# Fitting a minibinder to the edge of a UspA domain

A tyrosine near the end of a helix marked one flank of the binding site on this target, a UspA domain-containing protein from a Latescibacteria bacterium. Beside it ran a hydrophobic strand with its backbone available for pairing, and beyond that lay another helix and the start of the chain.

Target sequence: MFGRILLSVEASEGSRRAAELAVSLAEREGAHLIALNVVDPSVVDRLSRLTGRRHSDVEAEAEEDGWKYLYHVEGMAVEREVRVSLRQEKGLPEDVLLRQARELKVDLMILGLPGQRSGARRLIGLSLERVLYESPCPVLVVR

Starting minibinder, 64 residues: ARIEVVSDRKVIVHFPKGDVDVDVRPPGDRLVFEFVFNDVPYILVVKRGTNEFPELMNRLAALQ

Computed backbone of the complex, before any changes:
Amino acid sequence: MFGRILLSVEASEGSRRAAELAVSLAEREGAHLIALNVVDPSVVDRLSRLTGRRHSDVEAEAEEDGWKYLYHVEGMAVEREVRVSLRQEKGLPEDVLLRQARELKVDLMILGLPGQRSGARRLIGLSLERVLYESPCPVLVVR
Amino acid sequence: ARIEVVSDRKVIVHFPKGDVDVDVRPPGDRLVFEFVFNDVPYILVVKRGTNEFPELMNRLAALQ
Repeated sequence: MFGRILLSVEASEGSRRAAELAVSLAEREGAHLIALNVVDPSVVDRLSRLTGRRHSDVEAEAEEDGWKYLYHVEGMAVEREVRVSLRQEKGLPEDVLLRQARELKVDLMILGLPGQRSGARRLIGLSLERVLYESPCPVLVVR
Repeated sequence: ARIEVVSDRKVIVHFPKGDVDVDVRPPGDRLVFEFVFNDVPYILVVKRGTNEFPELMNRLAALQ
């Protein structure tokens, strides 16, 4: 059923559970796991303004953090002998996820949600709604 | 696994090891399934008229 699994990776408890699930599914299916971290320029801009830090410094930190999460997923995948590719892209998460799913011909997309305490906008609401309804493949969200 | 349609908004998936209650939301050409499996909450979105829901539920059950 699934030859290629796209996993969105970010800093959250839901993302960690999503990674564990994605590696386990890929192991059982013999699938290629593609771990993707998306650096959102609007988040970088907001953090730069709020903290007074230079945009380039905030961006570099976001990129470094993203690679840290990607390497953690790689470690999990390698331990279970799962074929894994790591990708980091910049852009609006909805656009990047949909583009990557189409271009890489992904068979399943796995997303992790942040905790539910964050309010309605943090549920698969406004920021990721397009992914759910426009994805070329099934979308599994781990909360 | 045997799927029991309870209503247009609820399905029960029957596994040998137990049942999973699934809430269904029918947004346009997609189906949104909300459920808890092994104490983990999930949302699954698939296109209408595909076998992806039963196939994914079986694969999730096989991981335990």

The binder's fifth strand paired with target Val139, Val141 and Arg143. Its third and fourth strands reached the tyrosine, Tyr133, while its helix lay against target Phe2, Leu108 and the stretch from Leu21 to Glu29.

Every structure here, and every gain, loss or tie, was computed rather than measured. Each mutant was made from the best design so far, called the parent, and compared with it.

## The paired strand and its neighbour

The first replacement, p.Ile43Leu, changed a fifth-strand residue that hydrogen-bonded to the backbone of target Val141 and rested against Val141 and Arg143. In this binder, it was predicted to leave binding about the same. Leucine kept the bond and the Val141 contact while trading Arg143 for target Ile124. A backbone bond can survive a change of side chain, which probably explained the tie. The parent was retained, as it was after every tie or loss.

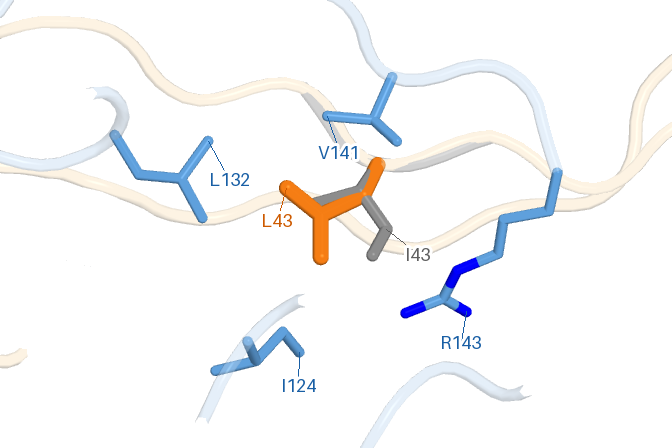
The p.Ile43Leu site, with the old side chain in gray, the new one in orange, and target Ile124, Leu132, Val141 and Arg143 in blue. Each close-up shows one of several predicted models, with close polar atoms joined by dashes; a bond that most other predictions lack is treated as absent in the text.

Consider p.Arg30Glu + p.Tyr42Val. Binder Arg30, on the fourth strand, had leaned on target Tyr133 and hydrogen-bonded to the backbone of Tyr133 and Ser135, while Tyr42, on the fifth, had covered target Leu140 and Val142. Relative to the parent, predicted affinity was sharply lowered. The mutant could not be placed reliably on the target. Reversing a charge and removing an aromatic ring were both plausible causes, but their effects could not be separated.

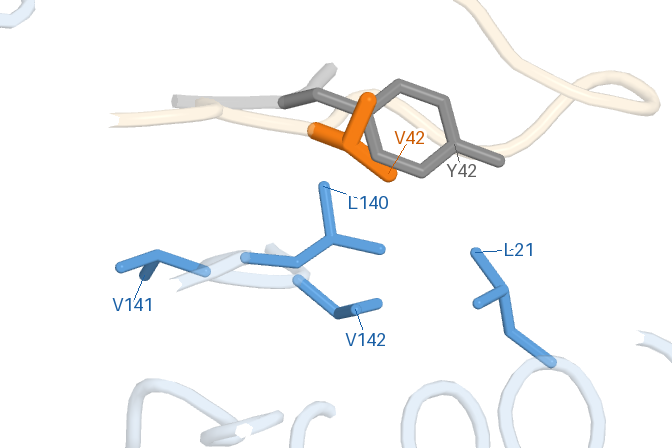
The p.Tyr42Val replacement beside target Leu21, Leu140, Val141 and Val142.

## Along the binder's helix

Binder Asn58, the helix residue changed by p.Asn58His, had no lasting contact with the target. Where this replacement was made, computed affinity was preserved. Histidine did not engage the target either, so its ring presumably had little chance to matter.

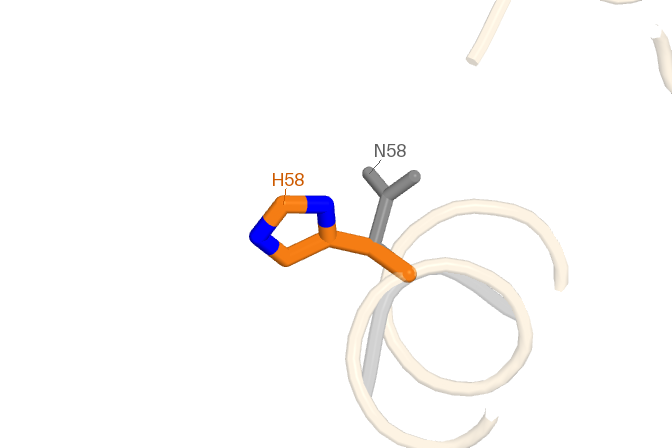
The p.Asn58His site, with no target residue near enough to draw.

The mutant p.Asp19Ser + p.Glu55Ile removed two acidic side chains from the binder. Asp19, on the third strand, had no regular partner on the target, and Glu55, on the helix, touched target Met1. Should the pair be adopted, the prediction ran, the target would be held about equally tightly. Ser19 stayed out of contact, Ile55 met target Phe2 instead, and binder Arg59 lost touch with Met1. The new hydrophobic contact may simply have offset those given up.

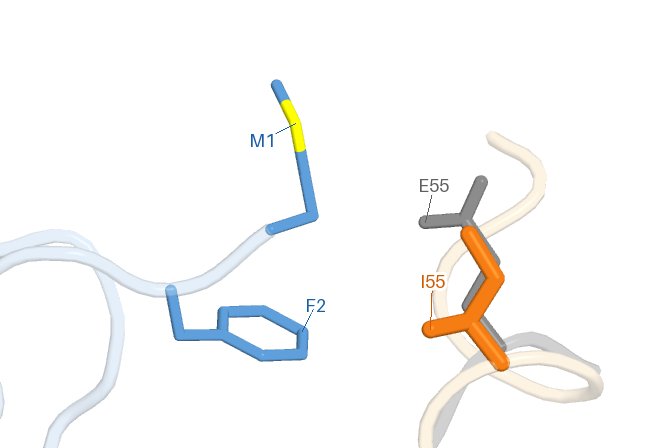
The p.Glu55Ile replacement next to target Met1 and Phe2.

Next came p.Val46Met + p.Leu56Met. Binder Val46, on the fifth strand, had only grazed target Pro138, whereas Leu56, on the helix, had nestled against target Phe2 and Leu108. The predicted call was no real change in binding. Met46 made fuller contact with Pro138 and Met56 kept the leucine's partners, but binder Glu52 left Pro138, and Glu55 and Arg59 left target Met1. The flexible methionines seemed to redistribute the packing without improving it.

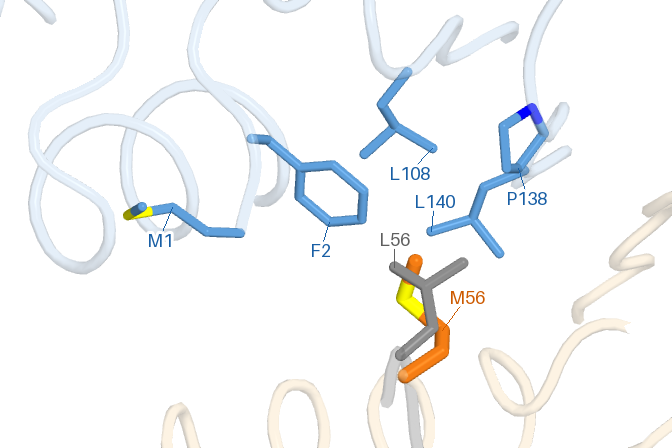
The p.Leu56Met replacement among target Met1, Phe2, Leu108, Pro138 and Leu140.

A turn farther along the helix, p.Leu60Ile altered a residue that lay against target Leu21. With this replacement, the modelled binder appeared to bind about as tightly as the parent. Isoleucine contacted target Leu140 instead, apparently an even exchange of one greasy neighbour for another.

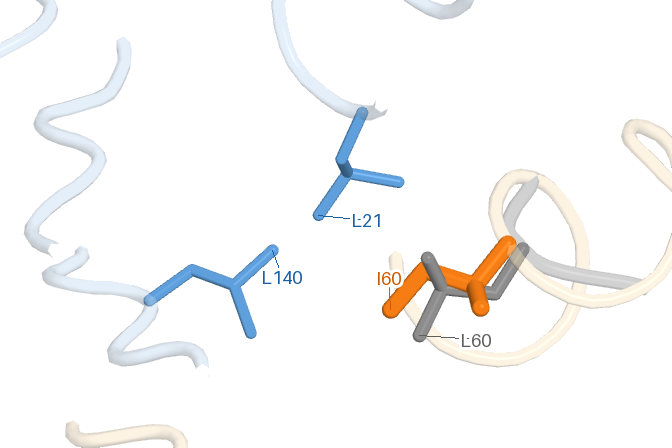
The p.Leu60Ile replacement with target Leu21 and Leu140.

## Across the sheet and out to the rim

The mutant p.Val32Ala + p.Ile43Leu paired a new replacement with a familiar one. Binder Val32, on the fourth strand, had brushed target Tyr133, and Ile43 had sat against target Val141 and Arg143. In this binder, the combination was not expected to alter binding appreciably. Ala32 fell out of contact, while Leu43 kept its packing and backbone bond with Val141. Since the leucine alone had also tied, Val32 probably contributed little.

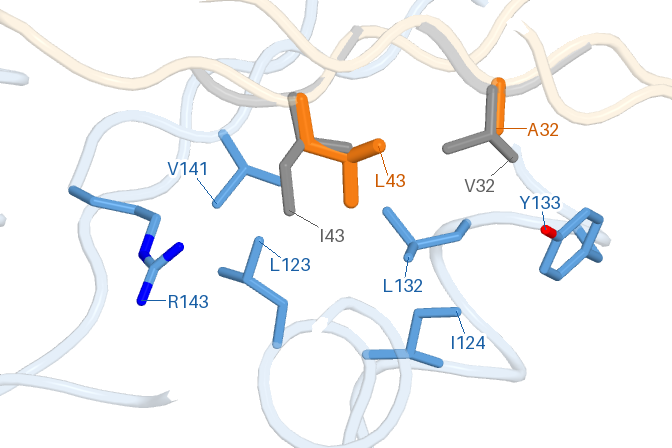
The p.Val32Ala + p.Ile43Leu sites with target Leu123, Ile124, Leu132, Tyr133, Val141 and Arg143.

Take p.Arg30Trp, which put a large aromatic group in place of the arginine that touched target Tyr133 and bonded to the backbone there and at Ser135. Against the parent, modelled affinity was lowered. Tryptophan still lay on Tyr133, but the hydrogen bonds were gone. Binder Pro27 also lost Tyr133, and Glu55 and Arg59 lost target Met1. Backbone carbonyls at the end of a helix make good partners for arginine, and ring packing was seemingly no substitute.

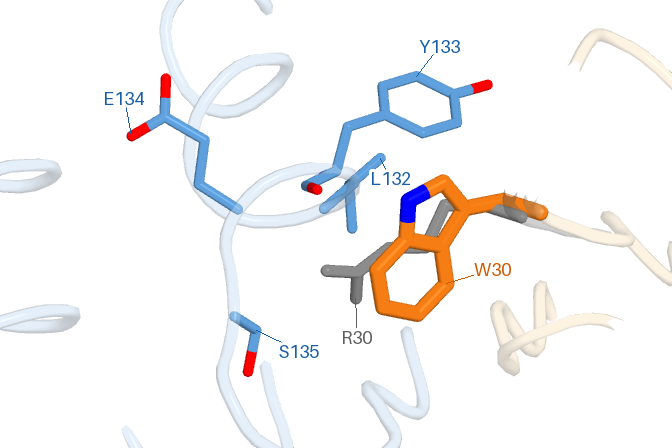
The p.Arg30Trp replacement beside target Leu132, Tyr133, Glu134 and Ser135.

Near the end of the binder's helix, p.Ala62Trp enlarged a small residue that touched target Arg28. Where the tryptophan went in, predicted affinity held steady. It too rested on Arg28 and found no other partner, suggesting that this rim had room for bulk but offered little in return.

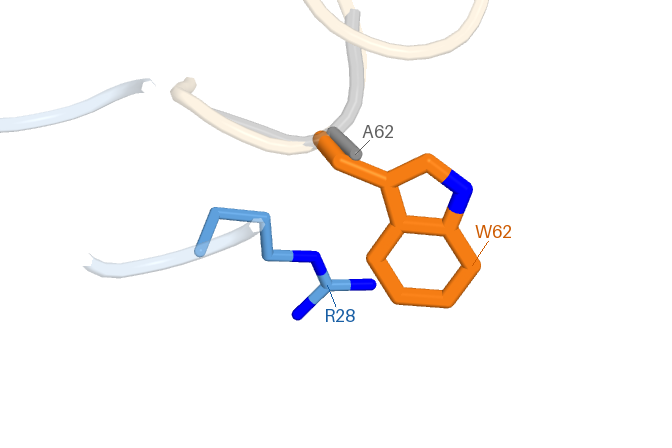
The p.Ala62Trp replacement next to target Arg28.

In p.Leu44Arg + p.Val45Leu, both replacements fell in the paired strand. Binder Leu44 had pressed on target Leu140, while Val45 had contacted target Leu132 and shared a backbone hydrogen bond with Val139. Were these adopted, the target was predicted to be held far more weakly. No trustworthy bound arrangement emerged. Burying a charge against Leu140 was a likely problem, though losing a strand-favoring valine could also have hurt.

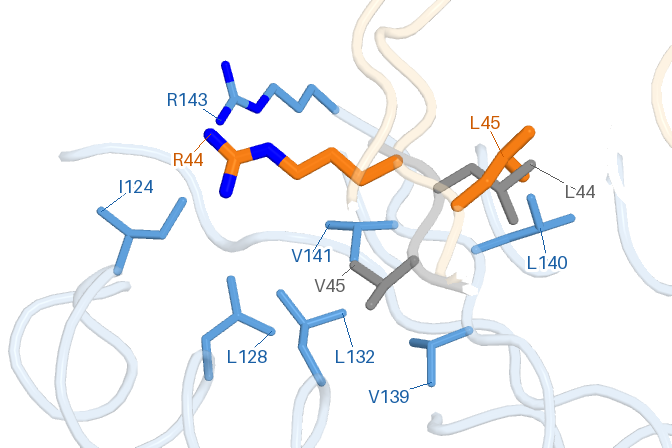
The p.Leu44Arg + p.Val45Leu sites with target residues including Leu132, Val139, Leu140 and Val141.

Then came p.Val40Ile + p.Glu52Arg. Binder Val40, early in the fifth strand, had touched target Arg17, and Glu52, on the helix, had touched target Pro138. The computed verdict was essentially unchanged binding. Ile40 merely skimmed target Val142, and Arg52 stayed on Pro138. Binder Val46 also settled onto that proline, while Arg59 lost target Met1. Proline has no charge to match, which may be why either sign was tolerated at position 52.

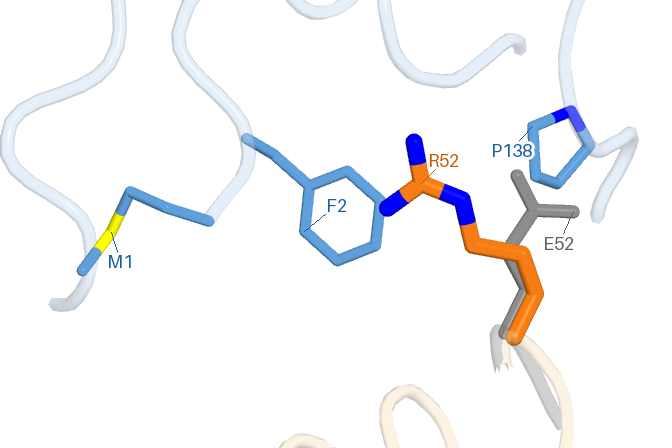
The p.Glu52Arg replacement with target Met1, Phe2 and Pro138.

On the binder's second strand, p.Phe15Leu changed a residue with no persistent target contact. With leucine there, the binder appeared to hold on just as tightly in the prediction. Leu15 likewise stayed off the interface, and the fold presumably accommodated the smaller hydrophobic group.

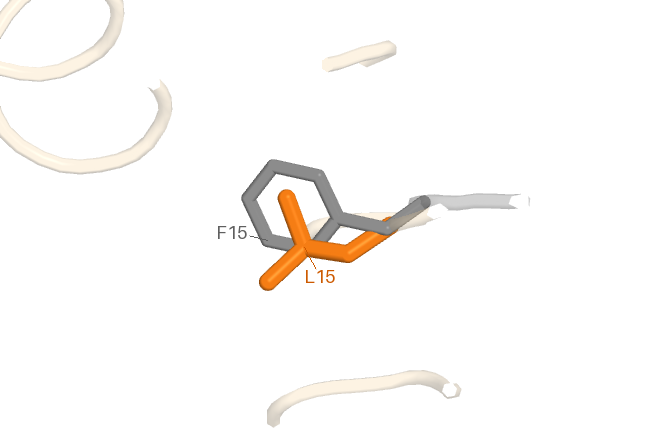
The p.Phe15Leu site, with no target residue close enough to show.

The replacement p.Tyr42Arg returned to the binder ring that covered target Leu140 and Val142, this time with no accompanying change. In this binder, it reduced predicted binding. Arginine made only glancing contact with target Leu21, Leu140, Val141 and Val142, and binder Glu55 and Arg59 came away from target Met1. This nonpolar patch probably preferred a broad ring to a slender, charged chain, a reading also consistent with the earlier mutant carrying valine here.

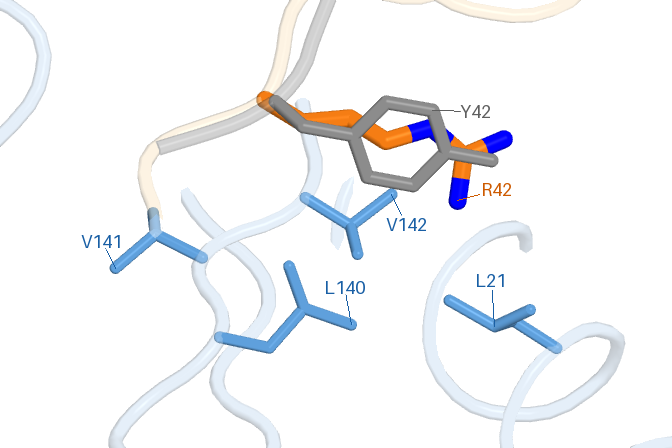
The p.Tyr42Arg replacement facing target Leu21, Leu140, Val141 and Val142.

## Around target Tyr133 and Phe2

Consider p.Pro27Val, on the binder's third strand, where the proline had rested against target Tyr133. Relative to the parent, predicted affinity was greatly raised, and this mutant became the new parent. Valine touched the same tyrosine, so the contacts alone did not explain the gain. One possibility lay in the backbone: proline lacks an amide hydrogen and fits poorly in many strands, so removing it may have let the sheet settle.

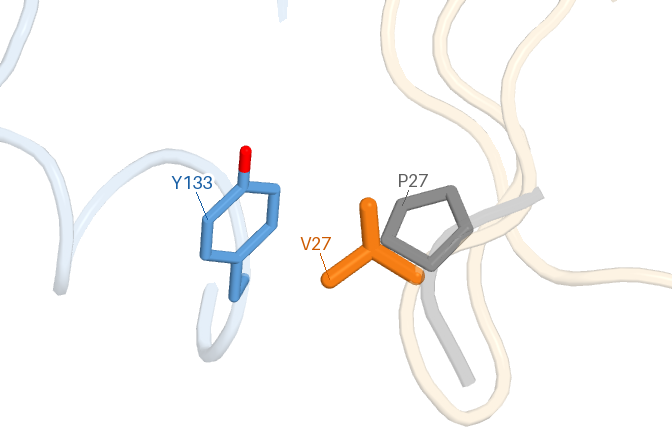
The p.Pro27Val replacement beside target Tyr133.

With Val27 in place, the next mutant was p.Phe37Met + p.Leu56Ile. Binder Phe37, on the fourth strand, had no sustained target contact, and Leu56 had lain against target Phe2 and Leu108. Where both replacements were made, computed affinity climbed, and both were carried into a new parent. Met37 remained off the interface. Ile56 kept Phe2 and exchanged Leu108 for target Pro138, while binder Leu60 gained target Leu140. The helix may have seated better, although an indirect effect of Met37 could not be excluded.

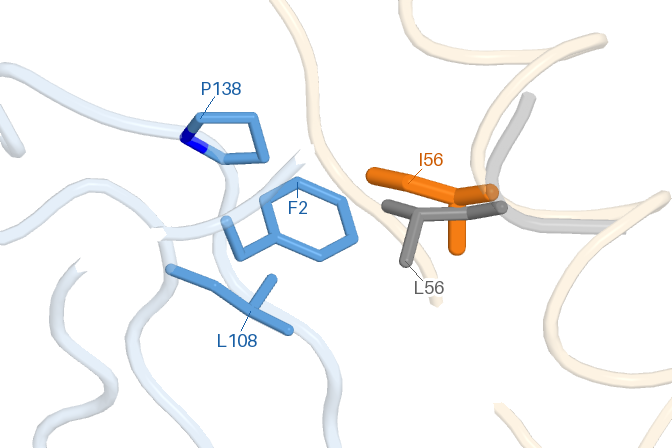
The p.Leu56Ile replacement among target Phe2, Leu108 and Pro138.

The mutant p.Val40Trp + p.Ile56Tyr introduced two aromatic residues. In the current parent, Val40 only brushed target Arg17 and Val142, and Ile56 sat against target Phe2 and Pro138. Should this pair be adopted, the target was expected to be held more weakly. Trp40 lay on Arg17, Tyr56 reached Phe2, Leu108 and Pro138, and binder Tyr42 gained target Leu21. However, binder Arg30 lost its packing against target Tyr133 and Glu134, as did Arg59 against target Glu29. The added bulk perhaps shifted the binder, buying local contacts at the expense of both flanks.

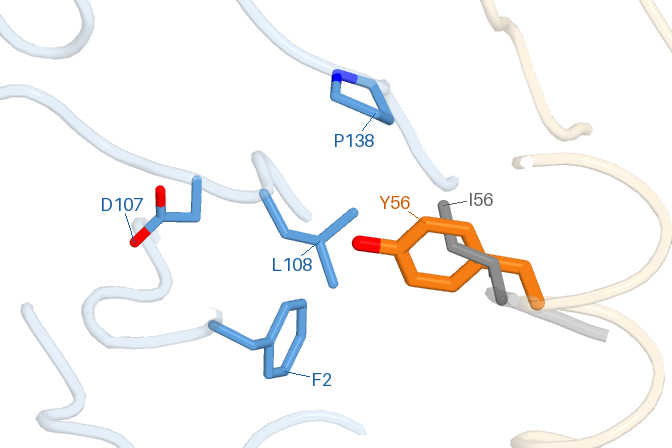
The p.Ile56Tyr replacement with target Phe2, Asp107, Leu108 and Pro138.

Back on the third strand, p.Val27Ala trimmed the valine that touched target Tyr133. The predicted call was little or no effect on binding, so valine stayed. Alanine still reached the tyrosine. This suggested that the earlier gain owed more to removing proline than to valine's particular shape.

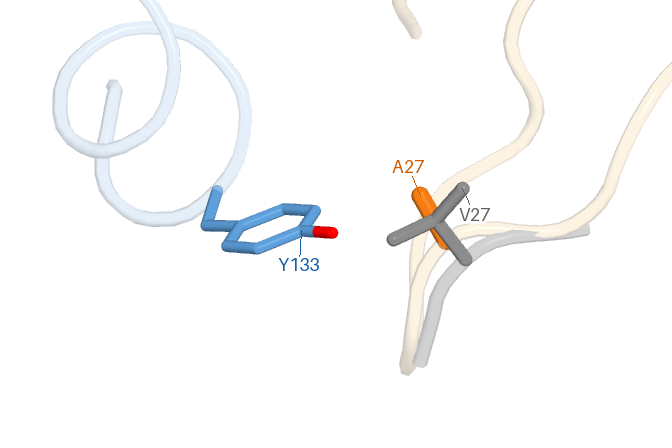
The p.Val27Ala replacement next to target Tyr133.

In p.Pro41Met + p.Ile56Asp, another binder proline was exchanged. Pro41, on the fifth strand, had touched target Arg143 and bonded to its backbone, while Ile56 had contacted target Phe2 and Pro138. With these replacements, the modelled binder appeared to bind far less tightly. Met41 preserved the proline's interactions, but Asp56 left Phe2 and scarcely reached Pro138. Binder Ile43 lost Arg143, although Tyr42 gained target Leu21. A short, charged side chain in a hydrophobic patch was the likelier cause, but neither replacement was tried alone.

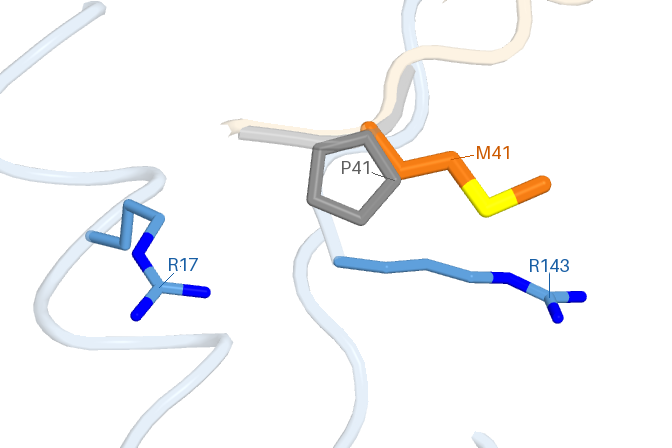
The p.Pro41Met replacement with target Arg17 and Arg143.

## The whole interface

The best design overall was p.Pro27Val + p.Phe37Met + p.Leu56Ile, which was predicted, with a confidently modelled interface, to bind far better than the starting binder.

Final sequence: ARIEVVSDRKVIVHFPKGDVDVDVRPVGDRLVFEFVMNDVPYILVVKRGTNEFPEIMNRLAALQ

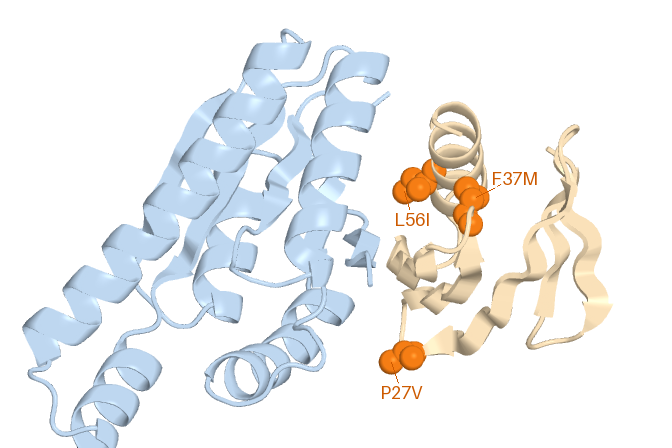
The final complex, with the target in pale blue, the binder in pale orange and the side chains that differ from the start as orange spheres.

The predictions favored a binder built around strand pairing, with positions 41, 43 and 45 bonded to the backbone of target Arg143, Val141 and Val139. Between them, an aromatic Tyr42 and a nonpolar Leu44 covered target Leu140, and position 43 accepted isoleucine or leucine. Near target Tyr133, they favored arginine at binder position 30, able to donate hydrogen bonds, and valine or alanine at 27.

On the helix, they favored a medium-sized hydrophobic side chain at 56 against target Phe2, with the best result coming from isoleucine alongside Met37. Leucine or isoleucine served at 60. Binder Arg59 formed a salt bridge with target Glu29, and Leu63 lay along the same target helix, though neither was varied. Replacements away from the interface or at its rim mostly made little difference.

The choices to avoid, by these predictions, were proline at 27, tryptophan at 30 and arginine at 42. On the less direct evidence of double mutants, the same caution applied to an acid at 30, a small side chain at 42, a charge at 44 or 56, and bulky rings at 40 and 56 together.